Researcher: An aspartate on a strand, flanked by valine and phenylalanine, marks this site on a response regulator transcription factor from Pseudomonadota. The binder is a nanobody, numbered sequentially along its chain.

Target: MKSAPEQTVFVVDDDDAVRDSIQELVESVGLQAEGYASAFAFLDSFQPWHSGCLVLDVRMAAMSGLALQERLNELGFKIPVIVLTGHGDVPMAVQAMKAGAVDFIQKPYRDQALLDSINAALVLDAAVRRSSSAAESLEHQLATLTEREREVLNQTLTGSTSKEIARELSVSPRTVEAHRQNLLRKLGIATVKELMLQLAPQVRDR

Starting binder: EVQLVESGGGLVQAGGSLRLSCVASGITSPLYNMAWYRQPPGNERDWVATIGITTTAYADSVKGRFTVSRDNAKNTLYLQMNSLEPEDTATYYCWDYYNNIWGQGTLVTVSS

This is the structural model for those sequences.
């Protein structure tokens, strides 16, 4: 029903003033923002289908930003993370980058520098989601193939001709060509050459 | 498949400079969190530098001498190495966090 969910800038910082300031900045440029005062509050609310980026303070009392980032990695969440650091926190910012944060921003920050980092993180999140959604769409398309169409597909991906496939499956070459046309139509692919380019690596993996 | 290929290593005299390149191919998403590591002969792989969207960070041993940069249009990560010392002798690897891959490495030898 929906083609793409809206992205949200999640802000996790136990400093109410900083958190509110970032939310106001993000909203002032027309982006959605949600603020959380702790890592636990964020984890209780965040779902795998939520898209956007996370602006995350490195120093927090109960669960640090680094610990939250490690938890996200353990859960397999790939939301882009921008860490905020204070004076003297460069070693902690480096640790966050090693753990997969896409940037770090030192406080006090210039508004445009934070927005530039946020916008780039949102682009990254969208690109990752498009790649994952395309793979899921292909799985659905492959599931619509009949057993015969799948047999023809598998033989085609090994480089077999219609005549060779016809011999292997004990049908006419004309029947193989009909199955090829049907499977190409179902997959939204125009030619066998394009089929080989798009599908051979994915099908060979399973 | 995503592949990283380093180049630009070689033999250089102490005090000299080299520029390493790491070209990424087969990428389906932007490359933002990338790093340089190095492995001195007979030793473990050590972190050298990391580049994010707007920031860079460096190991203390290379700060002020090395500069990491990226050309997104060419999918290429660079390491400019200046004022090279014999202790910089190592195989240099690029690393891509999001695809969890290493390059094959390029050897840098700094002679005294």
């Amino acid at each position: 029903m929906k083609s793409a969910p809206e992205q949200t800038v999640f802000v996790v910082d136990d400093d109410d003033a900083v958190r509110d300031s970032i939310q106001e900045l993000v909203e002032s440029v027309g982006l959605q923002a949600e603020g959380y005062a702790s890592a636990f509050a964020f984890l209780d609310s965040f779902q795998p289908w939520h898209s956007g980026c996370l602006v995350l303070d490195v120093r927090m009392a109960a669960m640090s930003g680094l610990a939250l980032q490690e938890r996200l990695n353990e859960l397999g969440f790939k939301i882009p993370v921008i860490v905020l650091t204070g004076h003297g926190d460069v070693p902690m910012a480096v640790q966050a980058m090693k753990a997969g944060a896409v940037d770090f921003i030192q406080k006090p920050y210039r508004d445009q520098a934070l927005l530039d980092s946020i916008n780039a993180a949102l682009v990254l999140d969208a690109a990752v989601r498009r790649s994952s959604s395309a793979a899921e769409s292909l799985e659905h398309q492959l599931a619509t193939l009949t057993e015969r169409e799948r047999e023809v597909l598998n033989q085609t991906l090994t480089g077999s001709t219609s005549k060779e496939i016809a011999r292997e499956l004990s049908v006419s070459p004309r029947t193989v060509e009909a199955h090829r046309q049907n499977l190409l139509r179902k997959l939204g692919i125009a030619t066998v050459k394009e089929l080989m380019l798009q599908l051979a690596p994915q099908v060979r993996d399973r | 498949e995503v592949q990283l290929v380093e180049s630009g290593g070689g033999l250089v005299q102490a005090g000299g400079s080299l520029r390493l390149s790491c070209v990424a191919s087969g990428i389906t998403s932007p490359l933002y969190n990338m790093a340089w590591y190095r492995q001195p002969p007979g030793n473990e792989r050590d972190w050298v530098a990391t580049i994010g969207i707007t920031t860079t960070a460096y190991a203390d041993s290379v700060k002020g001498r090395f500069t990491v940069s990226r050309d997104n249009a060419k999918n290429t990560l660079y390491l400019q190495m200046n004022s090279l010392e014999p202790e910089d002798t190592a195989t240099y690897y690029c690393w891509d966090y999001y695809n969890n891959i290493w390059g094959q490495g390029t050897l840098v030898t700094v002679s005294s």

How do they meet?

Modeller: All structures and binding effects here are computed, not measured. That aspartate, target D103, hydrogen-bonds with binder T54 and T55 in CDR2, while binder I53 pairs backbone to backbone with target V102. CDR1 rests on target L124, and CDR3 reaches the loop around target G100.

Researcher: G52L with Y97I: good idea or bad idea for binding?

Modeller: Bad idea; predicted binding drops. In CDR2, leucine presses against target M97 and V102 to F104, where glycine makes little contact. In CDR3, isoleucine gives up tyrosine's hydrogen bonds to target N73 and the A99 backbone. Crowding or lost bonds could be responsible.

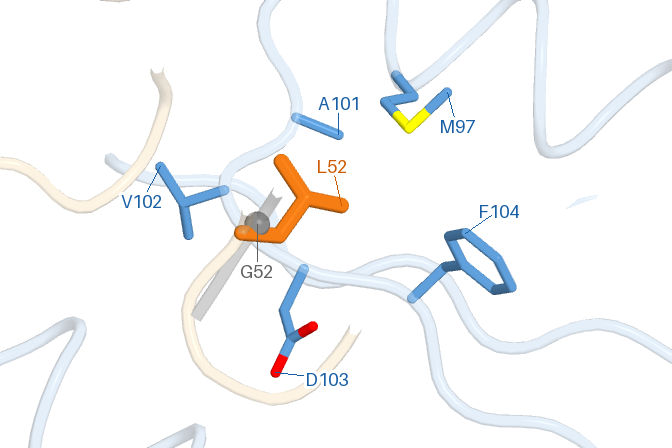
G52L near target M97, D103 and F104, with the old side chain gray, the new orange and target residues blue. The close-ups each come from a single predicted structure, whose polar contacts are dashed; the text goes by what most predictions agree on, which may be fewer bonds.

Researcher: Would I53Y with Y98F bind weaker than the running best, or stronger?

Modeller: Far weaker, the prediction says, with no reliable pose. Binder I53 normally fits against target V102 and A120, where a ring may be too bulky. In CDR3, phenylalanine lacks the hydroxyl available to Y98 for bonding to the target G100 backbone.

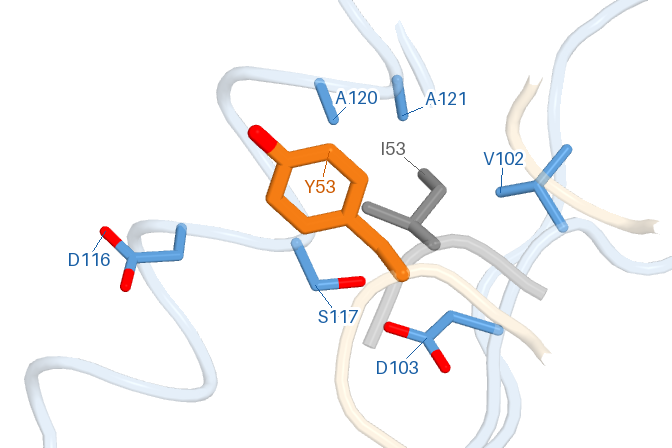
I53Y beside target V102, D103 and A120.

Researcher: Suppose T54S were present. Would this be a poorer binder?

Modeller: No, it is predicted to be about as good. Serine keeps both backbone and side-chain hydrogen bonds to target D103 and loses only threonine's packing there, so the methyl seems dispensable. The starting design remains the running best.

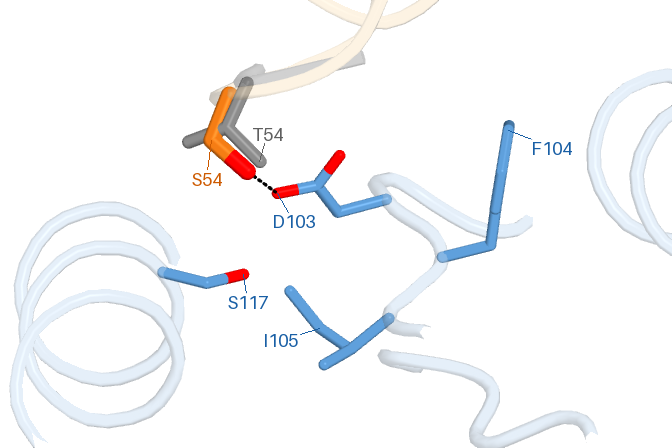
T54S beside target D103, F104 and S117.

Researcher: How do P30W and I53H change affinity?

Modeller: They are predicted to lower it sharply. Binder P30 in CDR1 lies on target L124, and I53 on target V102 and A120, but the variant cannot be placed with confidence. A polar ring may suit that nonpolar patch poorly, or tryptophan may disturb CDR1.

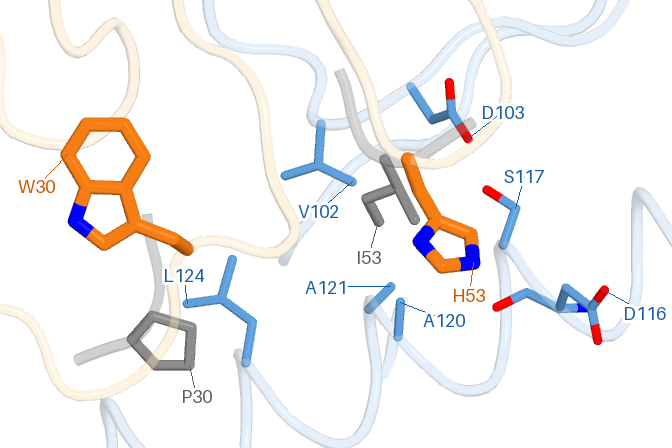
I53H and P30W with target V102, A120 and L124.

Researcher: Is binding enhanced by T28W with A57V?

Modeller: Yes, predicted binding is enhanced, and both edits enter the running best. In CDR1, T28 only grazes target S131, whereas tryptophan lies against target A127 and V128. In CDR2, valine turns alanine's faint contact into packing with target V94, M97 and F104. Both add nonpolar contact, a plausible cause, though hydrogen bonds also shift elsewhere and neither edit is isolated.

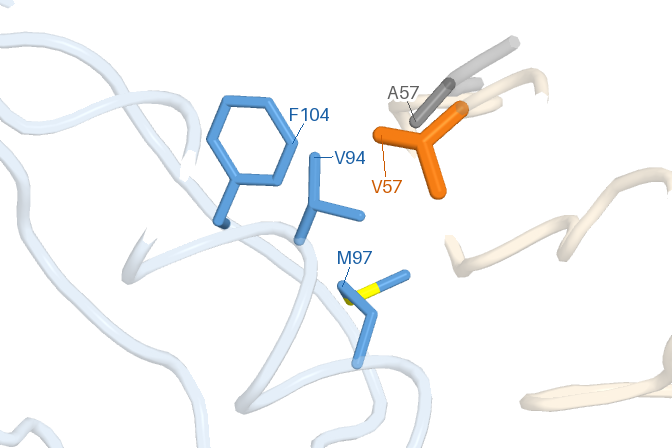
A57V among target V94, M97 and F104.

Researcher: Is P30E a good idea or a bad one?

Modeller: A bad one; modelled binding drops. Neither residue holds a steady target contact in this background, but binder Y32, V57 and Y98 each lose some packing. Proline's rigidity may help shape CDR1, an indirect role.

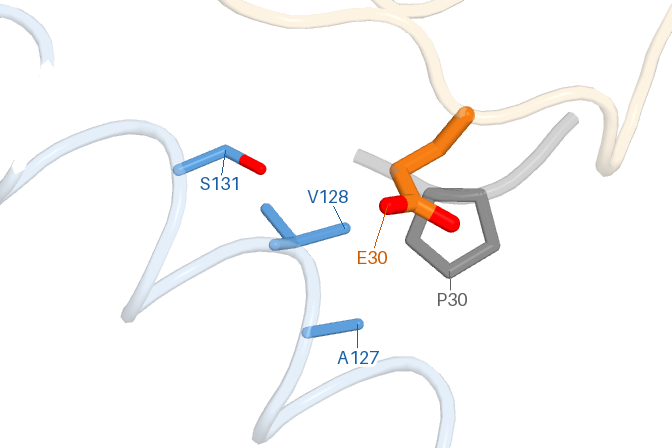
P30E near target A127, V128 and S131, with the old binder laid onto the new pose.

Researcher: Would Y32E with G52D bind weaker or stronger?

Modeller: Much weaker by prediction, and no dependable pose emerges. Binder Y32 in CDR1 covers target A120 and L124, a poor setting for a charge. Binder G52 sits close to target D103, which could repel an aspartate.

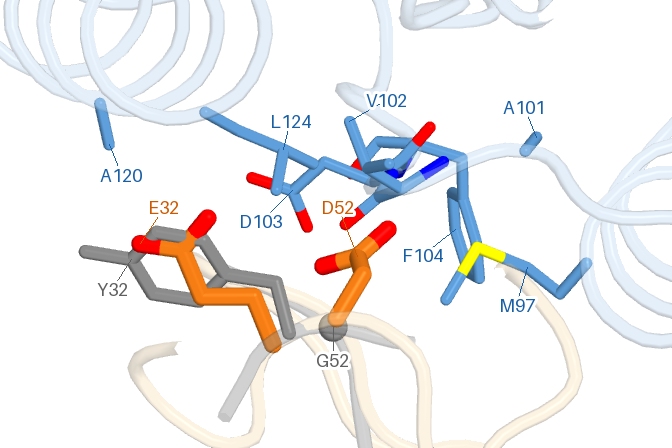
Y32E and G52D near target D103, A120 and L124, with the variant laid onto the earlier design's pose.

Researcher: Suppose W28T and Y98F were present. Would binding be poorer?

Modeller: No, it is expected to be about as good, and the running best stands. Threonine retains only glancing contact with the target helix. Binder Y98, now touching target K78, V102 and L124, gives way to phenylalanine against L124 and V128. Unless the edits offset each other, neither the tryptophan nor the hydroxyl is essential, which casts suspicion on I53Y in the earlier pair.

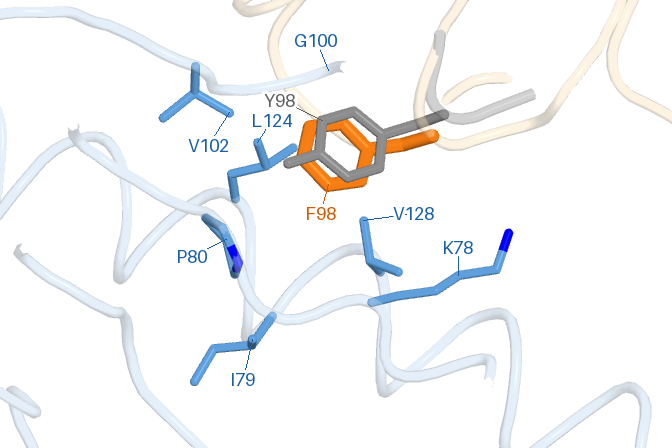
Y98F among target K78, L124 and V128.

Researcher: What do Y32F and G52Y do to affinity?

Modeller: They lower predicted affinity greatly. Phenylalanine keeps target L124 but loses A120. Unlike glycine, tyrosine at 52 bonds to the target A93 and M97 backbones and lies along the strand. Yet the pose shifts, and binder N33, W47 and I53 lose packing. The ring may win its contacts by displacing the binder.

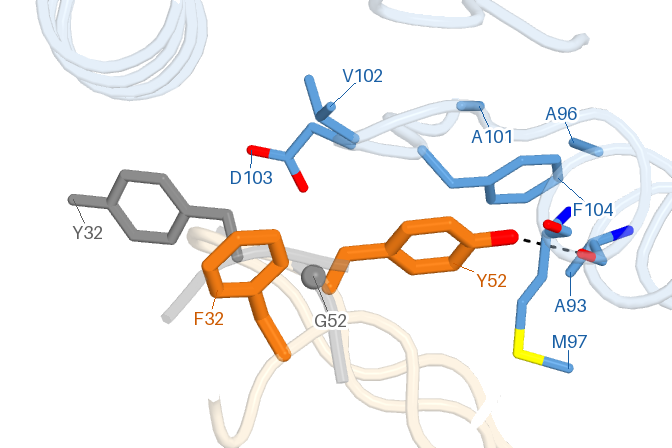
G52Y and Y32F with target A93, M97 and F104.

Researcher: Do N33I and I53F enhance binding?

Modeller: No, computed binding is severely diminished, leaving the pose uncertain. Binder N33 in CDR1 bonds to the target G100 and A101 backbones, which isoleucine's side chain cannot do. Phenylalanine may also overfill the space binder I53 occupies between target V102, A120 and A121.

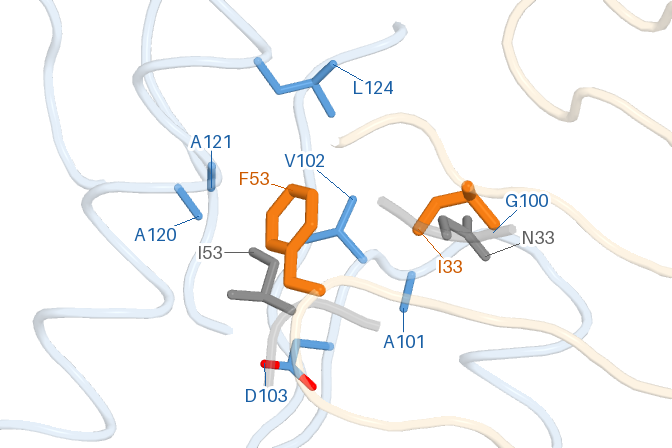
I53F and N33I near target G100, A101, V102 and A120.

Researcher: N33D alone: good idea or bad?

Modeller: Bad; predicted binding falls steeply. Aspartate still touches target G100 and V102, but the hydrogen bonds to the target backbone vanish. With the shape nearly unchanged, the likely explanation is that asparagine's amide donates to backbone carbonyls, while a carboxylate cannot and is costly to bury.

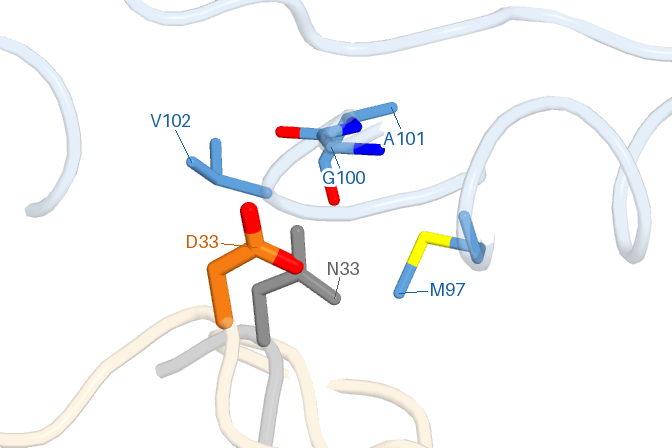
N33D beside target G100, A101 and V102.

Researcher: Would Y97P bind weaker than the running best, or stronger?

Modeller: Neither; the predictions are roughly equal, so it is not kept. Tyrosine's bond to target N73 and contact with G100 are traded for proline's packing against target K98. Binder N33 switches a hydrogen bond from target G100 to M97. These exchanges may balance.

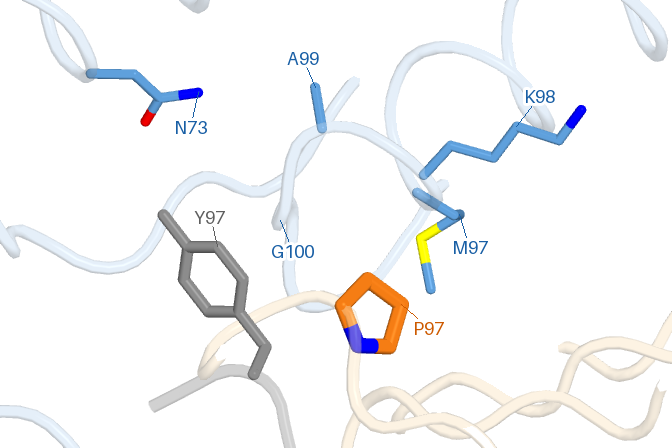
Y97P near target N73, K98 and G100.

Researcher: Suppose the binder carried W28I and Y97T. Would it be poorer?

Modeller: No, it is modelled as about equally good, and neither edit carries forward. Isoleucine touches target S131 instead of A127 and V128. Threonine, like proline, exchanges target N73 and G100 for K98. Both positions seem tolerant in this background.

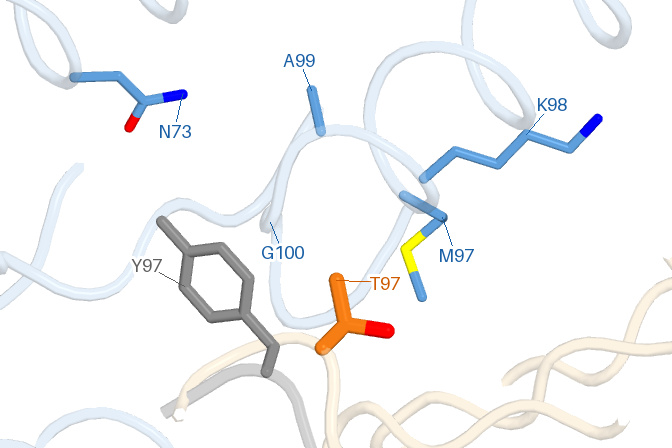
Y97T near target N73, K98 and G100.

Researcher: How does Y98M change affinity?

Modeller: It raises predicted affinity and joins the running best. Methionine loses the backbone hydrogen bond to target K78 and contact with V102, but keeps packing against K78 and L124 and adds target P80 and V128. A flexible nonpolar chain probably fits between that loop and helix better than a rigid ring. Next door, binder Y97 moves its hydrogen bond from target N73 to the K98 backbone.

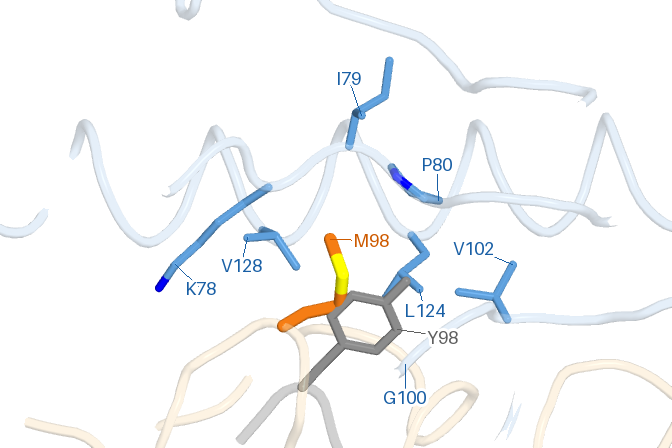
Y98M among target K78, P80, L124 and V128.

Researcher: Is binding enhanced by Y97H?

Modeller: No, it is predicted to be greatly diminished. Histidine adds bonds to the target A99 and G100 backbones but loses tyrosine's packing against target K98, while binder P30, Y32 and V57 shed contacts. Proline and threonine both touch target K98, so that packing may matter. Still, other contacts are gained, and the size of the drop is unexplained.

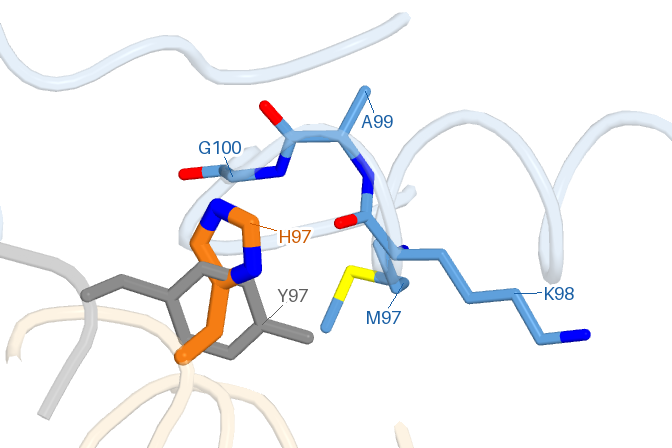
Y97H beside target K98, A99 and G100.

Researcher: G26R with P30I: good or bad for binding?

Modeller: Bad; expected binding drops. In CDR1, arginine reaches target L197 where glycine has no stable contact, and isoleucine keeps target L124 while trading V123 for A127. However, binder N33 loses its bond to target A101, and binder Y32 and M98 lose some packing. Replacing glycine and proline may reshape the loop at their expense.

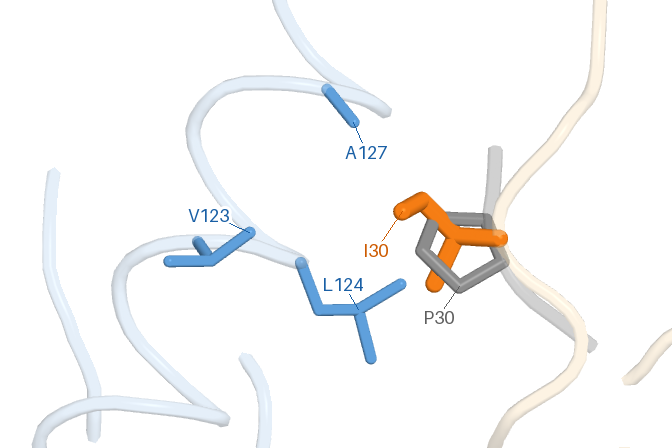
P30I against target V123, L124 and A127.

Researcher: Would Y32A with M98A bind weaker or stronger?

Modeller: Far weaker, as modelled. Binder Y32 covers target A120 and L124, and binder M98 spans target K78, P80, L124 and V128. The alanines merely brush the helix. Losing this nonpolar cover probably explains the fall, though each edit's share is unknown.

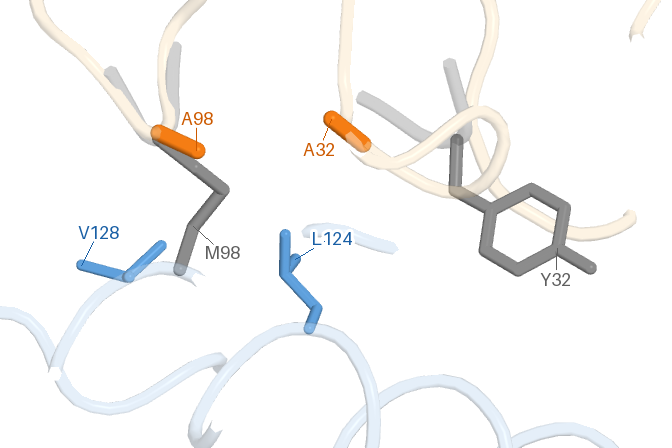
M98A and Y32A near target L124 and V128, with the old binder laid onto the new pose.

Researcher: Suppose T54S and T55V were present. Would the binder be poorer?

Modeller: No, it is predicted to be better, and both edits are kept. Serine preserves the hydrogen bonds to target D103. Valine gives up T55's bonds to that aspartate, keeps target F104 and adds M97. Since T54S alone is neutral in the starting design, valine is the likelier cause, its extra methyl apparently suiting this nonpolar patch better than a hydroxyl.

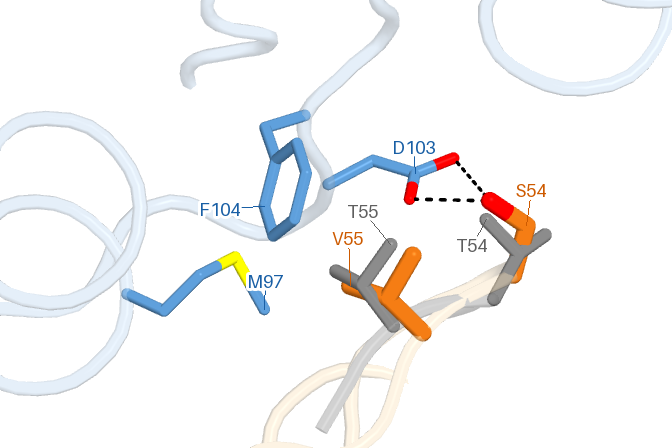
T55V and T54S beside target M97, D103 and F104.

Researcher: Which design is best overall?

Modeller: The one carrying T28W, T54S, T55V, A57V and Y98M. It is predicted to bind far better than the start, with a confidently modelled interface.

Final binder: EVQLVESGGGLVQAGGSLRLSCVASGIWSPLYNMAWYRQPPGNERDWVATIGISVTVYADSVKGRFTVSRDNAKNTLYLQMNSLEPEDTATYYCWDYMNNIWGQGTLVTVSS

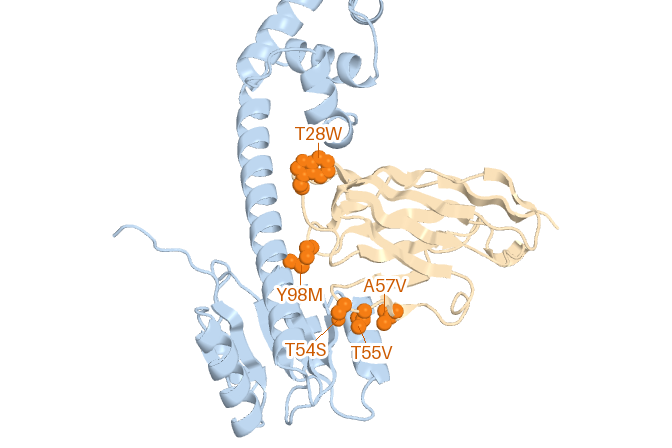
The whole final complex, with the target pale blue, the binder pale orange and side chains differing from the start as orange spheres.

Researcher: What does this target want from a binder?

Modeller: The predictions favor a hydrogen-bonded centre surrounded by nonpolar packing. At the centre, they favor asparagine at binder 33 for the target A101 backbone, isoleucine at 53 against target V102 and A120, and serine or threonine at 54 for target D103. Around it, they favor valines at binder 55 and 57 over target V94, M97 and F104, tyrosine at 32 over target A120 and L124, and methionine at 98 between target P80 and V128.

Glycine at binder 52 and proline at 30 seem worth keeping. Binder 28 is more permissive, as is 97, though not to histidine. The predictions disfavor aspartate at 33 and, on evidence from paired edits, rings at 53, bulk or charge at 52, charge at 32, and trimming 32 and 98 to alanine. Added contacts appear to be a poor trade when they unsettle the ones already holding the interface.